# Side-chain replacements in a minibinder against HspQ

The target is the bacterial heat shock protein HspQ.

Target sequence: MKEAKYFLGQIVHHKLFNYRGVIYDVDFEFRGGEEWYEKVARSRPAKNQPWYHVLVDNASHQTYVAECNLMVSQNKQRIHNPMVDYYFDDFENGVYSLHVMKN

Starting binder sequence: MSEEEVEEVLKEIRKTAEKYSDDKELVEQVVETSRIIYGMYARKASIEELMKAFKKLRELLAKVFKGSTKKVTAFLIKFFL

All structures and binding outcomes described here are computed predictions, and none comes from an experiment.

## M51D/R58F/L76F

The starting binder is the current lead. In its helix 3, M51 grazes target K15 and L16, while R58 hydrogen-bonds to the target L16 backbone and lies against target F17 and N18. In helix 4, L76 also meets target F17. The predicted verdict on M51D/R58F/L76F is a large loss.

No reliable bound arrangement emerges. Phenylalanine cannot supply the arginine's hydrogen bond, which may contribute, but the three effects cannot be separated.

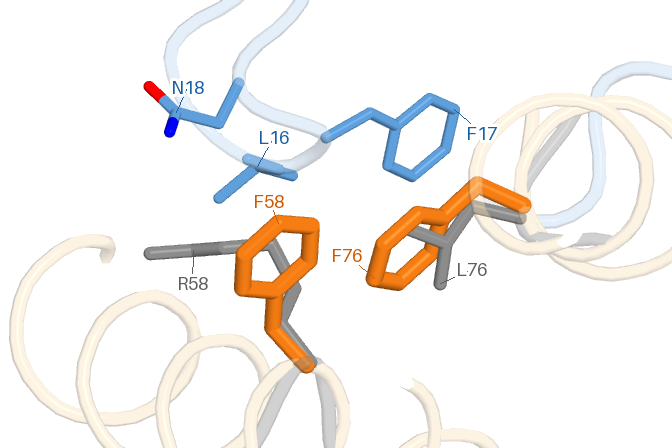
R58F and L76F superimposed on the earlier pose near target L16, F17 and N18, with old side chains gray, new ones orange and target residues blue. In every panel, a dashed line is a polar contact in that particular model; the text counts only contacts that most of the models share.

## F54M

F54, in binder helix 3, rests against target L16 and F17. Carrying F54M, the binder is predicted to be greatly impaired relative to the current lead.

The variant cannot be placed on the target with confidence. Methionine is still hydrophobic, so these target loop residues probably need the broad, rigid face of the ring.

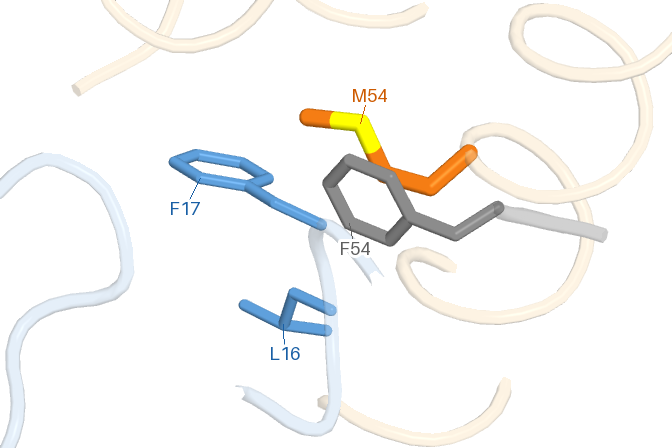
F54M beside target L16 and F17.

## I47M

I47, also in binder helix 3, contacts target L16. By the model's reckoning, the I47M variant is a much stronger binder than the current lead, and it takes that place.

M47 touches both target K15 and L16, although binder I77 loses its contact with target H61. The longer, unbranched side chain plausibly reaches further along the target loop.

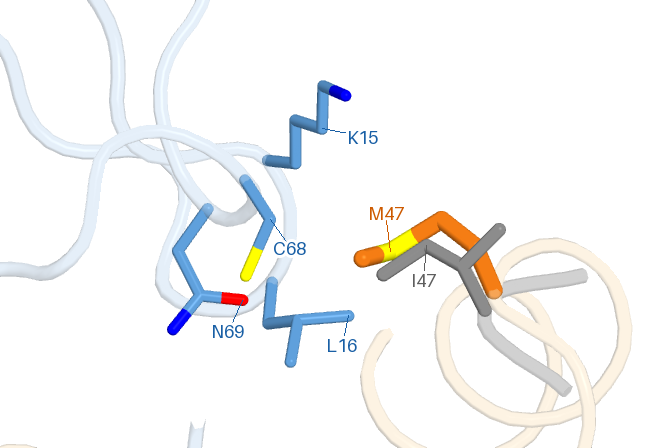
I47M with target K15, L16, C68 and N69.

## Y41W

Y41, in binder helix 2, lies against target R42 and S43. There is reason to expect that Y41W weakens binding, and the lead keeps its tyrosine.

W41 meets the same two residues, so the contacts do not explain the decline. The bulkier ring may fit less comfortably.

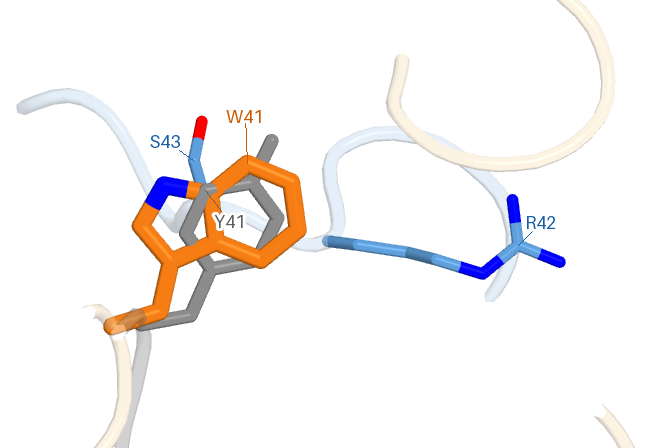
Y41W beside target R42 and S43.

## Y41Q

Y41Q puts a flexible amide in place of the same binder ring next to target R42 and S43. The computed verdict is a large loss.

Q41 retains target S43 but no longer reaches R42. Aromatic rings often pair well with arginine, which may be why tryptophan is the less costly replacement here.

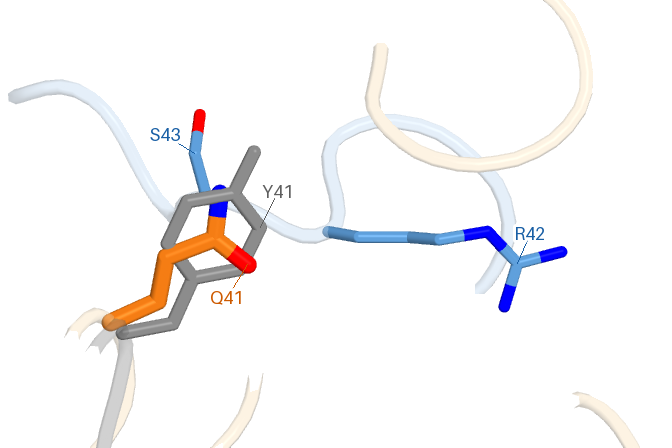
Y41Q beside target R42 and S43.

## L50F

L50, in binder helix 3, only brushes target L16. With L50F, the binder's predicted binding falls far below that of the current lead.

F50 makes fuller contact with target L16, so the contacts do not account for the result. A ring here may crowd neighboring binder side chains.

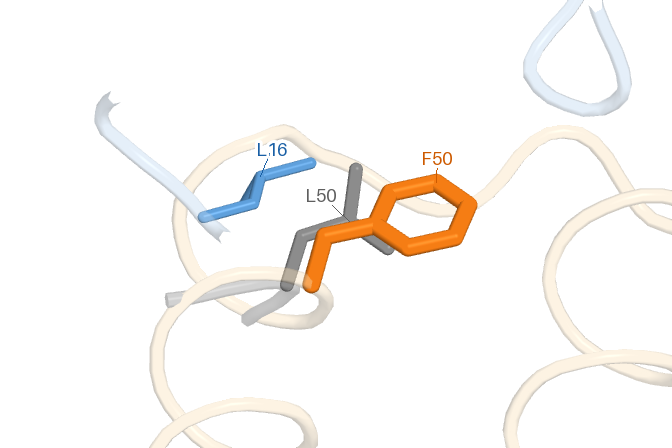
L50F next to target L16.

## F54E/F79Q/F80V

Three binder phenylalanines change together: F54 touches target L16 and F17, while in helix 4, F79 skims target R42 and F80 meets target F17. The model rates F54E/F79Q/F80V a far weaker binder than the current lead.

No dependable complex is obtained. Removing two rings from around target F17 and introducing a charge is a likely cause, though no single replacement can be blamed.

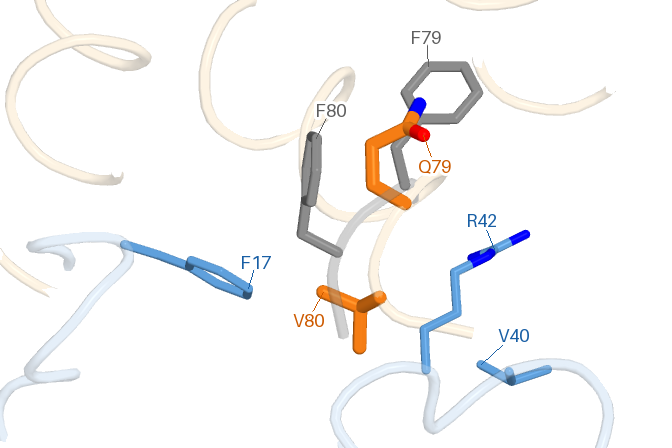
F80V and F79Q superimposed on the earlier pose, with target F17, V40 and R42.

## F79Y

F79Y adds a hydroxyl to the binder ring that lightly touches target R42. Binding is expected to be neither appreciably stronger nor weaker, and the lead retains F79.

Y79 remains marginal to the interface, which probably explains the tolerance. Binder I77 regains contact with target H61, without evident benefit.

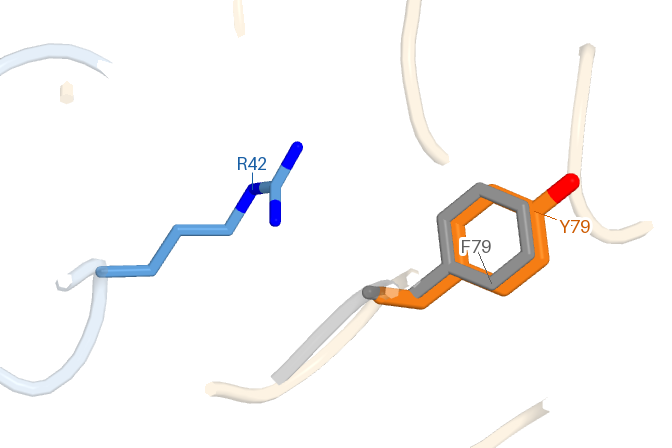
F79Y near target R42.

## F80D

F80, near the end of binder helix 4, sits against target F17. For F80D, the modelled verdict is a large loss.

The binder no longer adopts a trustworthy position. A short, charged aspartate presumably cannot replace the contact between two rings, and burying it would cost favorable interactions with water.

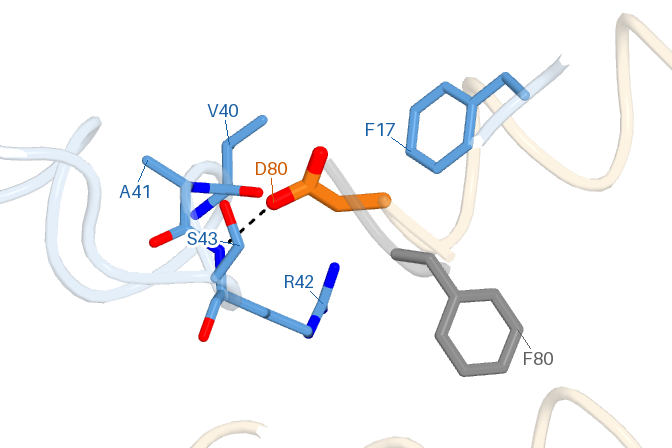
F80D with target F17, V40, A41, R42 and S43.

## M1Y/L50M/R58A

The binder's N-terminal M1 contacts target R42, and L50 grazes target L16. Binder R58 hydrogen-bonds to the target L16 backbone and touches target F17 and N18. Carrying M1Y/L50M/R58A, the binder is severely impaired in predicted binding relative to the current lead.

Y1 keeps target R42 and M50 settles against target L16, but A58 has no persistent partner. The lost hydrogen bond is a plausible cause, although position 50 is also sensitive and neither change is isolated.

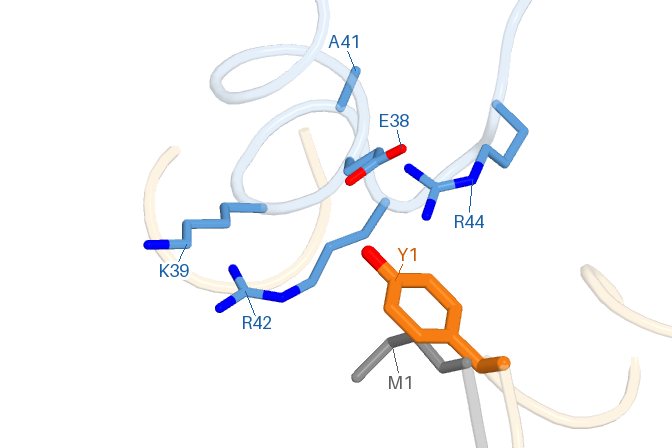
M1Y with target E38, K39, A41, R42 and R44.

## F54V

F54V substitutes a small, branched side chain for the binder ring on target L16 and F17. By the model's reckoning, this variant binds far more weakly than the current lead.

Its placement on the target is uncertain. Together with F54M, this suggests that hydrophobicity is insufficient here without phenylalanine's size and shape.

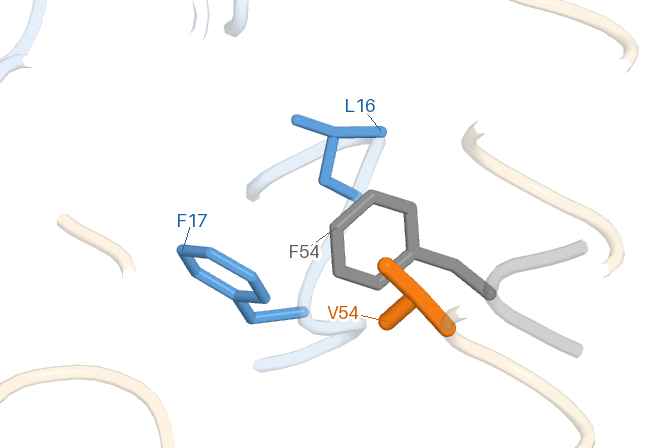
F54V beside target L16 and F17.

## M1D

M1D places an acid at the binder's N terminus, where methionine leans on target R42. There is reason to expect weaker binding, and M1 stays.

D1 forms no lasting target contact despite its complementary charge, and a backbone hydrogen bond between binder K78 and target R42 disappears. Methionine may help hold the arginine in position.

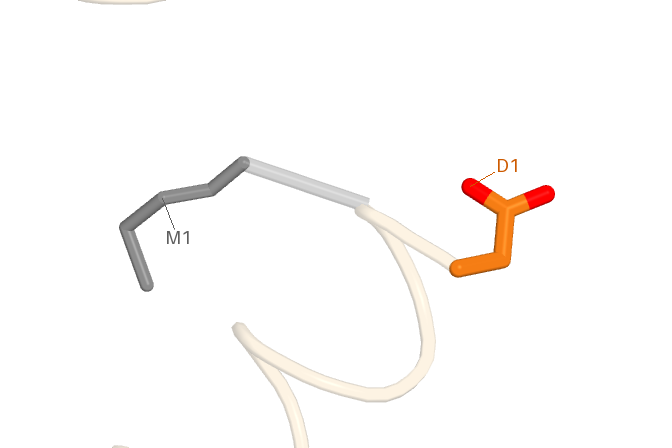
M1D with the old binder superimposed on the new pose and no target residue near enough to draw.

## K70E

K70, in binder helix 4, makes glancing contact with target N58. The predicted verdict on K70E is a gain, and this variant becomes the current lead.

E70 lies against target N58 and A59. The closer fit may help, but neither partner is charged, so these contacts offer no salt bridge to explain the gain.

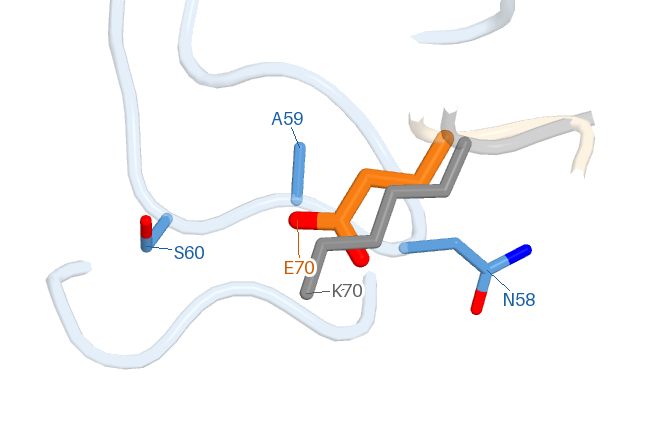
K70E with target N58, A59 and S60.

## M47L

Binder M47 spans target K15 and L16. With M47L, modelled binding is impaired relative to the current lead, which keeps methionine.

L47 touches both residues too, leaving the difference unexplained by contacts alone. Since methionine outperforms both leucine and isoleucine, a flexible, unbranched chain probably conforms best to this surface.

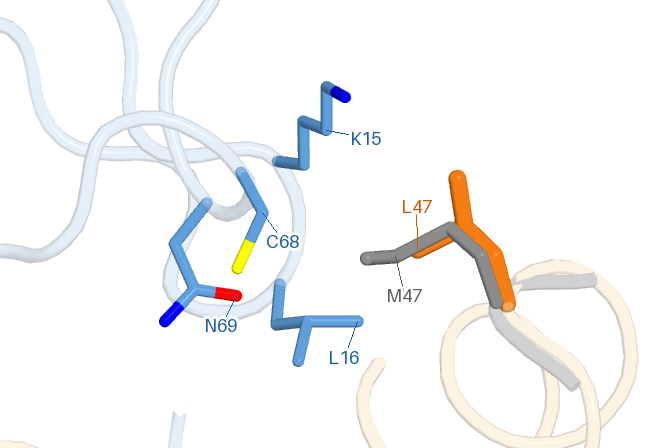
M47L with target K15, L16, C68 and N69.

## V9L/M51Q/L81Q

In the current lead, V9 of helix 1 brushes target R42, and M51 rests on target L16. The binder's C-terminal L81 touches target W36 and has a backbone hydrogen bond with target S43. The model rates V9L/M51Q/L81Q a stronger binder, and all three replacements are carried forward.

L9 now engages target R42, and Q51 keeps target L16. Q81 shifts to target V40 and forms a backbone-to-backbone hydrogen bond with target R42. Better support for that arginine may underlie the gain, but individual contributions are unresolved.

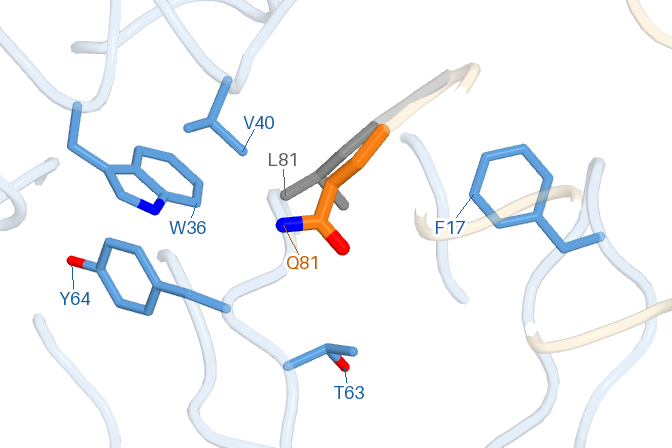
L81Q with target F17, W36, V40, T63 and Y64.

## E70K

In the new lead, E70 only skims target N58, and E70K restores the original lysine. Binding is expected to stay about the same, and E70 is retained.

K70 is equally peripheral. The earlier advantage of glutamate therefore seems to depend on context, perhaps on a closer approach that this lead lacks.

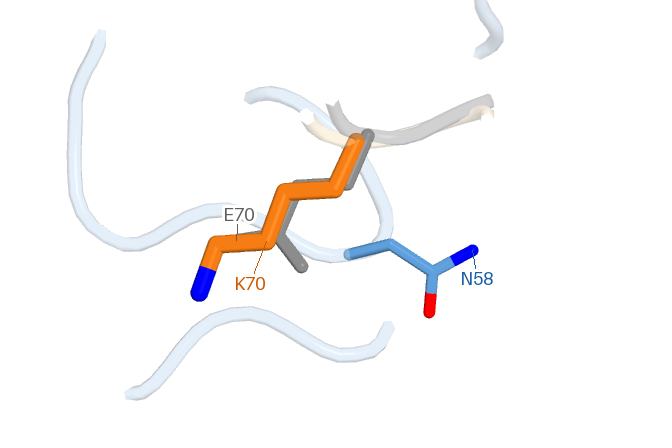
E70K near target N58.

## T73I

T73, in binder helix 4, contacts target Y19. The computed verdict on T73I is neutral, and the lead is unchanged.

I73 meets the same tyrosine on a target strand. Both side chains branch at the beta carbon, suggesting that shape matters here and the threonine hydroxyl is dispensable.

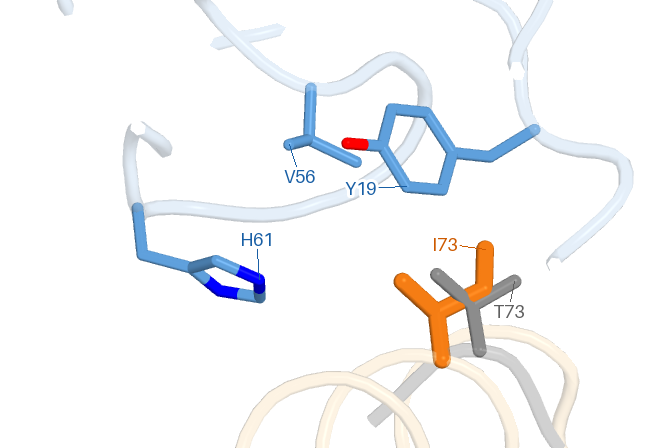
T73I with target Y19, V56 and H61.

## V9L/I47M/M51Q/K70E/L81Q

The highest-ranked design in the series carries these five replacements. It is predicted to bind far better than the starting binder, with a confidently modelled interface.

Final binder sequence: MSEEEVEELLKEIRKTAEKYSDDKELVEQVVETSRIIYGMYARKASMEELQKAFKKLRELLAKVFKGSTEKVTAFLIKFFQ

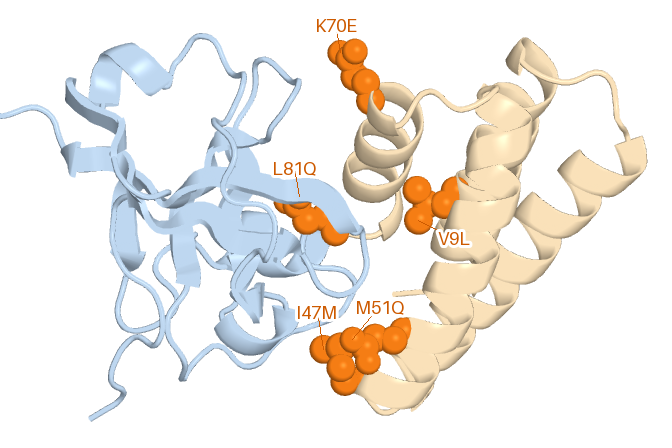
The whole final complex, with the target pale blue, the binder pale orange and side chains that differ from the start as orange spheres.

## What the predictions favor against HspQ

The predictions favor close coverage of the target loop around L16 and F17. Binder F54 and F80 are best kept as phenylalanines, supported by L76 and I77, and methionine is preferred at position 47. Binder R58 adds a hydrogen bond to the target backbone and appears worth keeping, although it is only replaced in combination.

Around target R42 and S43, the favored binder residues are tyrosine at 41 and methionine at 1, with backbone hydrogen bonds involving K78 and Q81. Binder L9, Q51 and Q81 are favored as a set. Position 73 accepts threonine or isoleucine, 79 accepts phenylalanine or tyrosine, and glutamate at 70 helps in only one of the two backgrounds examined.

The predictions disfavor smaller nonaromatic residues at binder position 54, aspartate at 1 or 80, tryptophan and especially glutamine at 41, and phenylalanine at 50, where added contact accompanies much weaker computed binding.